User: The target is a bacterial UPF0033 domain-containing protein, possibly just one domain of it. Its sequence: MTGVSRDQLRAEKTLDVRGLFNPIDCRSLGVIKLALQDMRPGQVLEVLANRFQQREIQAWVRKFSHRLLREVDEQGLVRIYIEKGR

The starting design is a helical minibinder of 91 residues: SEEVKKLVRELLSLLERMERADEEGFEDIFRKLEKVFEELARAMGAELRFFRYKLRMFLRFLREAIEEGDEEDVRDLVREFKEFLRAFLNQ

Predicted complex (target, then binder):
């Protein structure tokens, strides 16, 4: 079974937060936080984001017990893989 | 408010200058960005608290990129910052 790209991680959930981009609120981080709360440690969340949201997520993940496993930038569509920590 | 929007447009103008500047110009323009942000922070009410937070985060990222001499990241941040401010003005 070599049809799966070595760049793909198995994600429990996928969230597309690009439509939530808004300079005056933090809804993108809010939905990511809620999704991770419903997951078990070790499970992976895939987040589809723009580059500004990517910077927000990087800073947010570093403050908490989650792990940023991988980021793939596809011409401004950024796929971010977050492992649920504690 | 019109004062908030005026100050946001001043930030945009400074970012356009930074986009065209060489490395020697980054620090001077950044200091002006900080000055305008301080005025803007005083003009914003509680309803704009997240906007203020995100602006401060942008400034922190930009300062770090300038201090590290990472010109490519400075250019990326300037472009992203401009798009963010334009999104605010088009609300």

What is the site like?

Advisor: On the target, it spans a loop from F21 to C26, loop residue N50, helical residues R51, F52, R55 and E56, and D73 on a strand. All structures and binding outcomes here are computed, and none has been tested by experiment.

User: Each round tries swaps on the incumbent, the best binder so far. Does R49A/E80D bind more tightly than the starting design?

Advisor: No, it is predicted to bind less tightly. The binder loses a positive charge on helix 3, and an acid on helix 4 gets shorter. Neither version has a reliable placement on the target, so contacts cannot explain the drop.

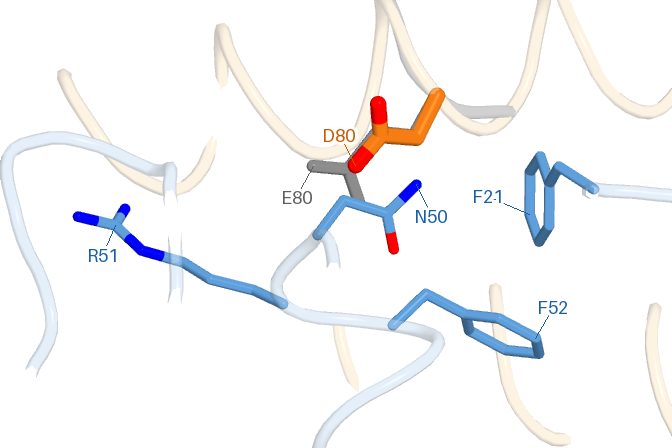
E80D near target F21, N50, R51 and F52, with the old binder laid onto the new pose, the old side chain gray, the new one orange and target residues blue. Here and below, any dashes link polar atoms that lie close in one sampled model; only those that persist from model to model count as bonds in the text.

User: Is F51W/A87M predicted to bind more strongly?

Advisor: No, it appears to bind more weakly in the model. Both swaps add hydrophobic bulk, on binder helices 3 and 4 respectively, but the way the proteins meet remains uncertain.

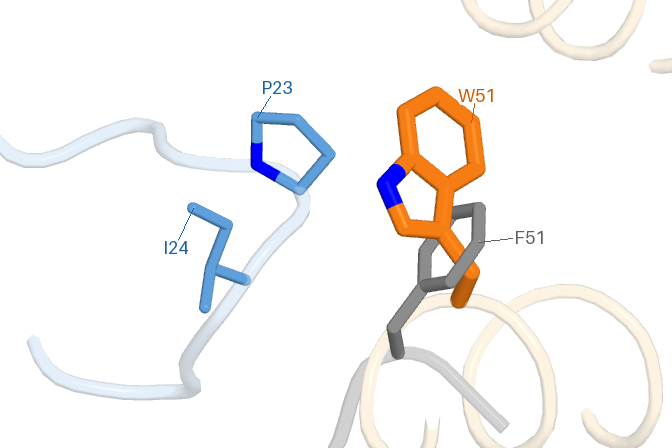
F51W with target P23 and I24.

User: Where does F50M/K54A/D73L stand relative to the incumbent?

Advisor: Behind it in predicted binding. The binder gives up an aromatic ring and a positive charge on helix 3, plus an acid on helix 4. Without a dependable complex, the cause is unclear.

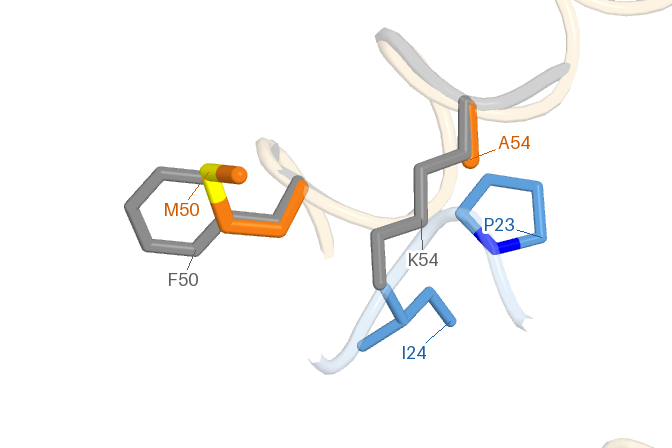
K54A and F50M near target P23 and I24, with the old binder superimposed on the new pose.

User: Can F51Y/F58L out-bind the incumbent?

Advisor: No, it is expected to fall short. On binder helix 3, one ring gains a hydroxyl and another gives way to a smaller, branched side chain. Again there are no trustworthy contacts to compare.

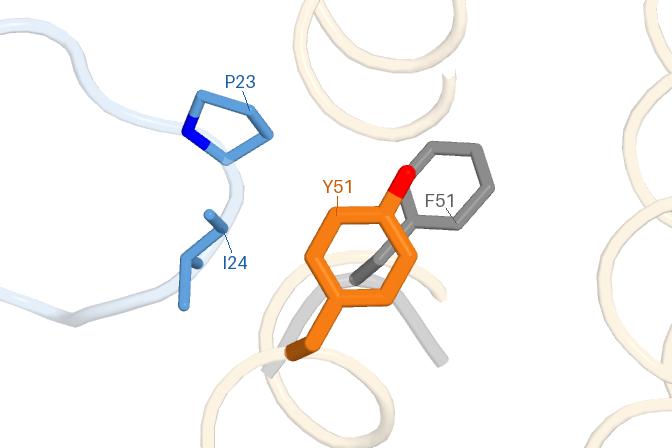
F51Y beside target P23 and I24.

User: Weaker or stronger: the binder with Y53F/D73P/F88V?

Advisor: Weaker, by prediction. Binder helix 3 loses a hydroxyl, while helix 4 trades an acid for proline and a ring for valine. Proline can disturb a helix, but the binding arrangement is unresolved and no swap can be singled out.

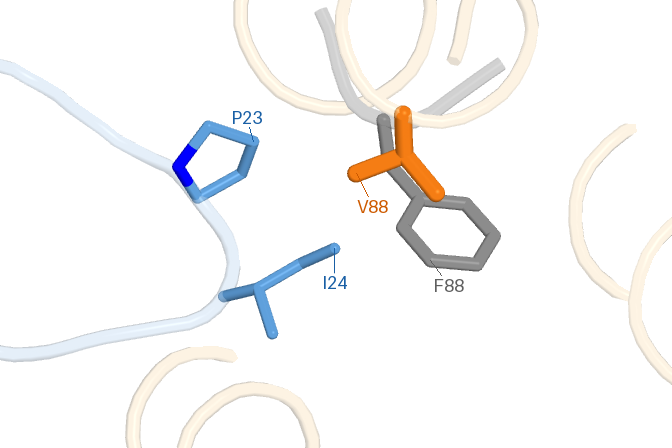
F88V with target P23 and I24.

User: True or false: K54V/F58W changes binding very little.

Advisor: False; computed binding deteriorates. On binder helix 3, a flexible, charged side chain becomes short and nonpolar, and an aromatic one grows. No convincing placement emerges to explain this, and the starting design remains the incumbent.

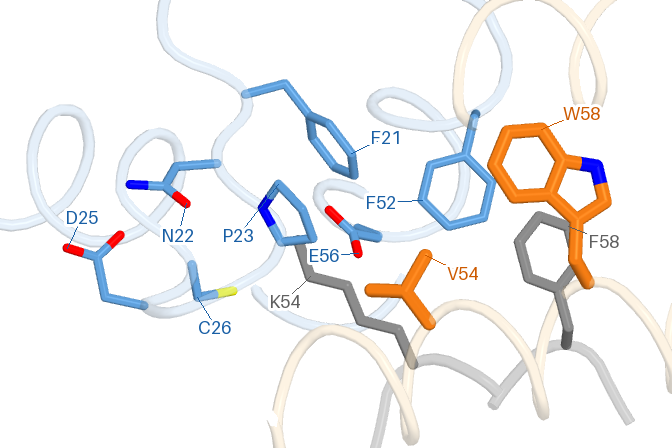
K54V/F58W among target F21, N22, P23, D25, C26, F52 and E56.

User: Does E72K bind more tightly than the incumbent does?

Advisor: Yes, it is predicted to bind far more tightly. Where the starting design has no clear placement, this charge reversal on helix 4 gives a defined complex, with binder K72 forming a salt bridge to target D73.

The old glutamate may be repelled by that aspartate, whereas lysine complements it. K72 also lies near the positive target R51, however, so the charge match is imperfect. E72K is carried forward.

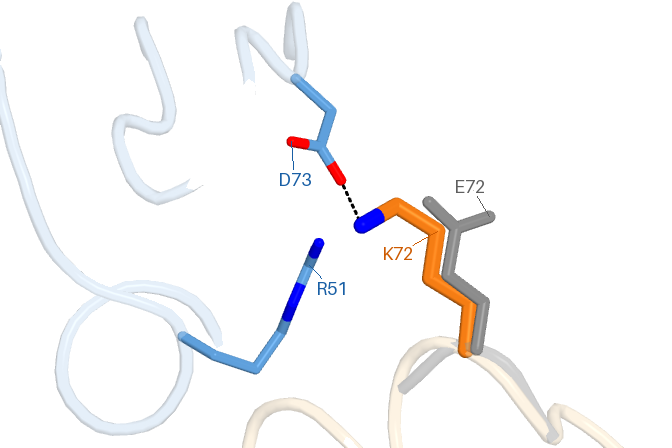
E72K near target R51 and D73, with the old binder laid onto the new pose.

User: Is adding V78A/E80D predicted to strengthen binding?

Advisor: Yes, modeled binding is stronger, and both helix 4 swaps stay. Binder position 78 has no persistent target contact as valine or alanine. Binder E80 rests against target N50 and R51, while the shorter D80 rests against F21 and N50. Both acids hydrogen-bond to the backbone of target R51 and F52.

Elsewhere, binder K54 trades hydrogen bonds to the backbone of target N22 and D25 for a salt bridge with target E56, and binder Y53 leaves target C26. Aspartate may fit this spot more neatly, but it is not tested alone and also appears in the losing first round.

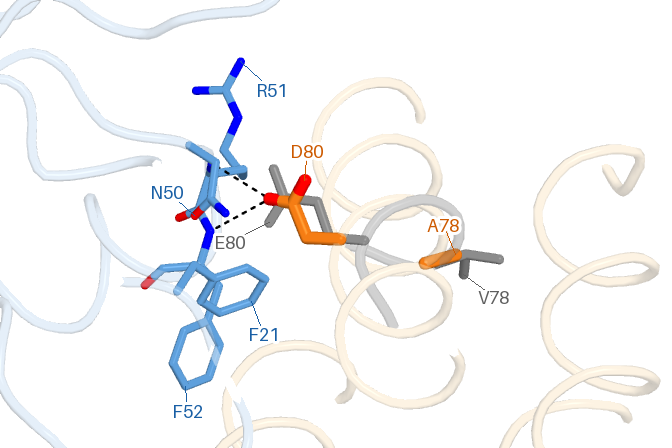
E80D and V78A with target F21, N50, R51 and F52.

User: Where does D76K/F84Y stand against the new incumbent?

Advisor: Far behind in predicted binding. In the incumbent's helix 4, D76 lies against target R51 and forms a salt bridge with it, despite the nearby negative target D73. Binder F84 nestles against target F21, N22 and P23.

The variant can no longer be placed reliably. Lysine would face a positive arginine, and tyrosine would push a hydroxyl toward the loop, so either could be responsible.

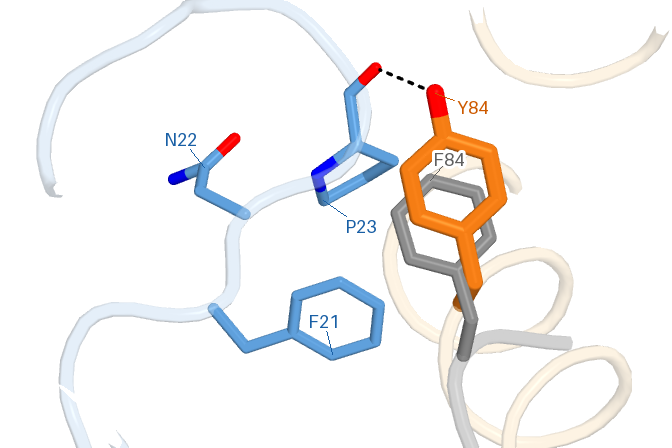
F84Y beside target F21, N22 and P23.

User: Can L15A/F50I out-bind the incumbent?

Advisor: Yes, the prediction is that it can, and it takes over. Binder position 15, on helix 1, has no lasting target contact before or after. On helix 3, binder F50 spreads across target P23, I24, D25 and C26, whereas I50 touches only I24 and D25.

Binder K54 regains its hydrogen bonds to the backbone of target N22 and D25 and loses its bridge to target E56. A smaller hydrophobic side chain may let the loop settle against that lysine, though L15A could contribute too. Since V78A/E80D gains with the opposite K54 switch, neither arrangement alone explains the outcomes.

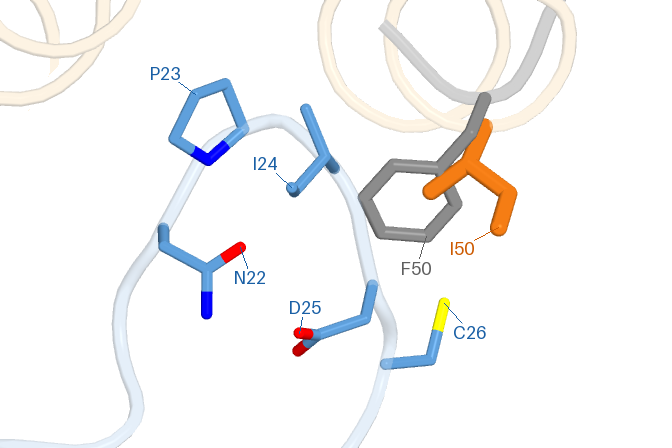
F50I along target N22, P23, I24, D25 and C26.

User: Weaker or stronger with E24G/M57L/E83Q?

Advisor: Stronger, as computed, and all three swaps are kept. Binder position 24, on helix 2, makes no consistent target contact either way. On helix 3, binder L57 leans on target F52 as methionine does. On helix 4, binder Q83 reaches target F21, where E83 has no regular partner.

A neutral amide may sit more comfortably by an aromatic ring than an acid, and leucine has less flexibility to lose than methionine. Their shares of the gain cannot be separated.

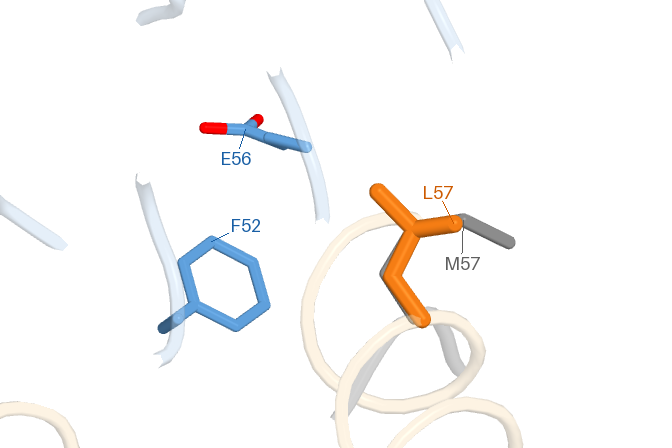
M57L with target F52 and E56.

User: True or false: compared with the incumbent, F58K/F61Y makes little difference.

Advisor: False; predicted binding deteriorates sharply. On the incumbent's helix 3, F58 sits against target F21 and F52, and F61 against target F52, R55 and E56. The variant loses any well-defined placement. Burying lysine's charge among aromatic rings is a plausible cost, though the new hydroxyl at binder position 61 may also matter.

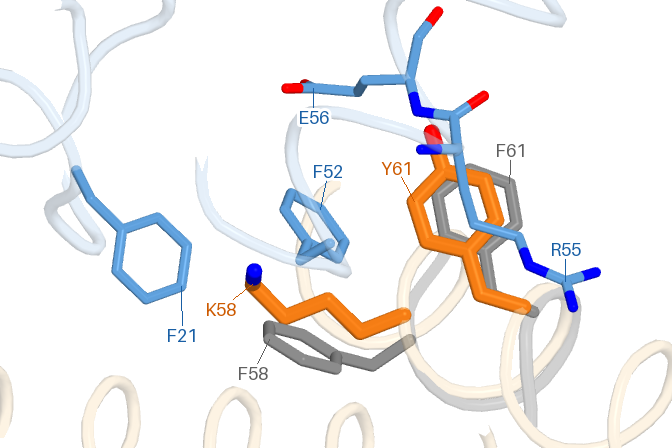
F58K/F61Y near target F21, F52, R55 and E56, with the variant laid onto the earlier design's pose.

User: Does L33M bind more tightly than the incumbent?

Advisor: No, it is expected to bind about as tightly. Neither leucine nor methionine at this spot on binder helix 2 holds a contact with the target, which fits a neutral exchange of similar hydrophobic residues. The incumbent keeps L33.

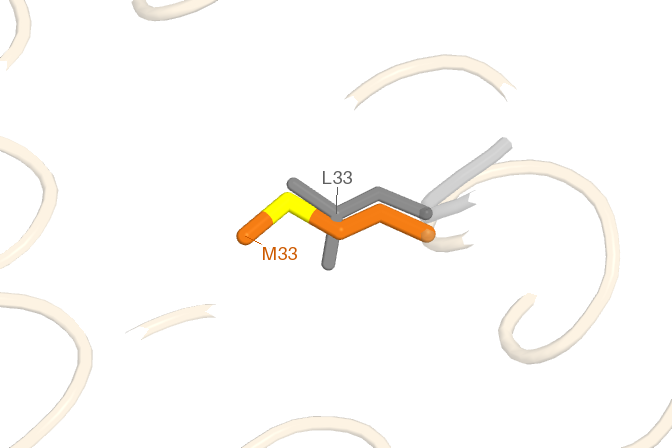
L33M, with no target residue close enough to be drawn.

User: Is F58W/E64D/D76N predicted to bind more strongly?

Advisor: No, it appears much weaker in the model. In the incumbent, F58 meets target F21 and F52, E64 on helix 3 forms a salt bridge with target R55, and D76 forms one with target R51.

The variant's position is too uncertain to read contacts from. Tryptophan could crowd the rings, the shorter acid might not reach target R55, and asparagine offers target R51 no charge. Any of these could contribute.

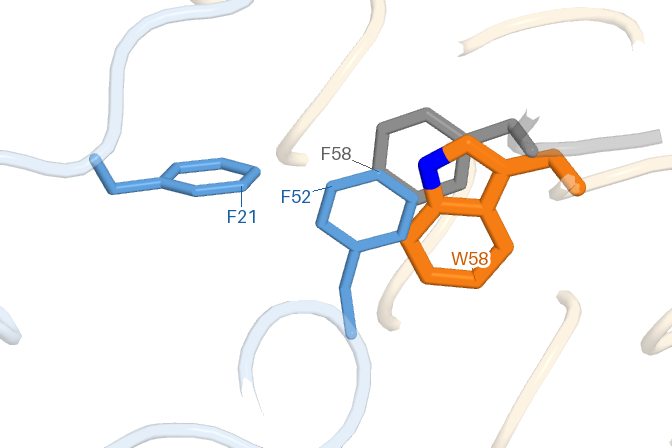
F58W beside target F21 and F52.

User: Where does F58L alone stand relative to the incumbent?

Advisor: Far behind in computed binding. Binder F58 touches both target F21 and F52, while L58 retains only F52. This isolated swap suggests that phenylalanine's broad, flat ring is needed to span the two, and that being hydrophobic is not enough. The losing variants with lysine or tryptophan here are consistent with a specific fit, although they carry other swaps.

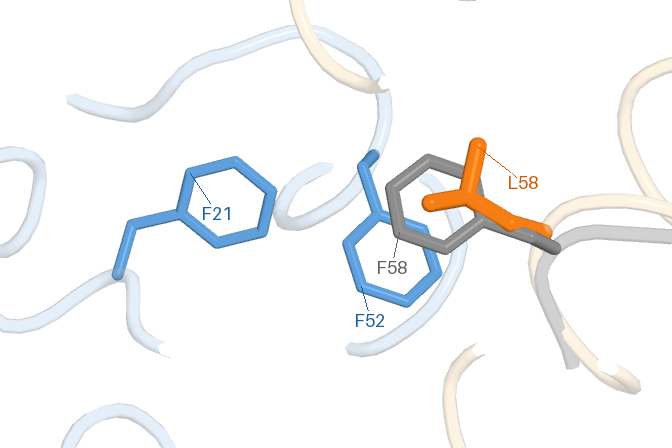
F58L with target F21 and F52.

User: Can R56S/D76E out-bind the incumbent?

Advisor: No, it is predicted to fall far short. Binder position 56, on helix 3, has no stable target contact in either form. Binder E76 keeps D76's packing and salt bridge with target R51 but comes near the negative target D73, and binder L77 picks up contact with target R55.

The longer acid may suffer repulsion. Yet D76 also lies near that aspartate in an earlier incumbent, and R56S may act indirectly, so the contacts do not fully explain such a large loss.

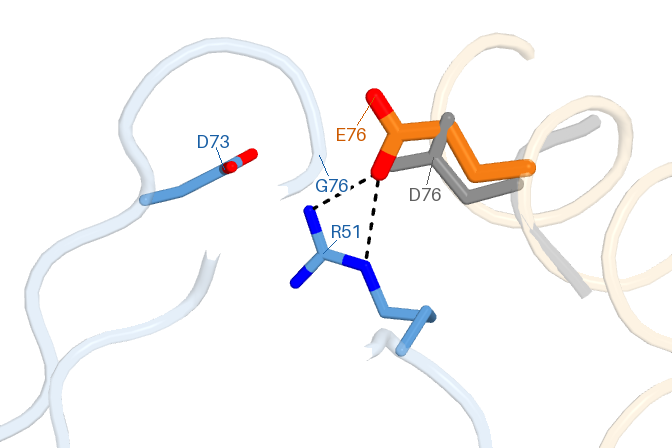
D76E with target R51, D73 and G76.

User: Which design is best overall?

Advisor: The one carrying L15A/E24G/F50I/M57L/E72K/V78A/E80D/E83Q. It is predicted to bind far better than the start, through a confidently modeled interface on helices 3 and 4. Its sequence: SEEVKKLVRELLSLAERMERADEGGFEDIFRKLEKVFEELARAMGAELRIFRYKLRLFLRFLREAIEEGDEKDVRDLARDFKQFLRAFLNQ

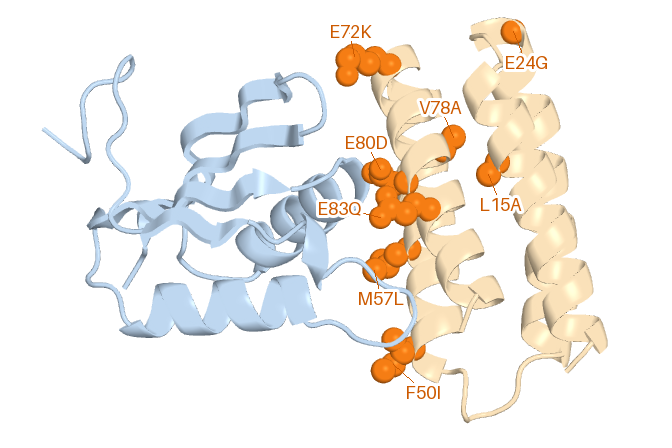
The whole final complex, with the target pale blue, the binder pale orange and side chains that differ from the start as orange spheres.

User: What does this target want from a binder?

Advisor: The predictions favor a hydrophobic center over target F21 and F52. Binder F58 spans both and has the clearest support, while binder L57, F61 and L77 add cover on F52, and F84 and the neutral Q83 on F21. Along the target loop, binder F51, F84, A87 and F88 gather around P23, and the compact I50 meets I24 and D25.

Around that center, they favor polar partners for the target backbone: binder K54 for N22 and D25, and the short acid D80 for R51 and F52. Acids also answer the target's arginines, with binder D73 and D76 pairing with R51, and binder E64, E68 and D73 with R55. At binder position 72, lysine is strongly favored over glutamate, although its bridge to target D73 is absent from the final model.

The predictions argue against shrinking binder F58 to leucine. Less certainly, because those swaps come in groups, they discourage charge or extra bulk at binder position 58, hydroxyls on F61 or F84, a shorter acid at 64, and reversing, neutralizing or lengthening D76.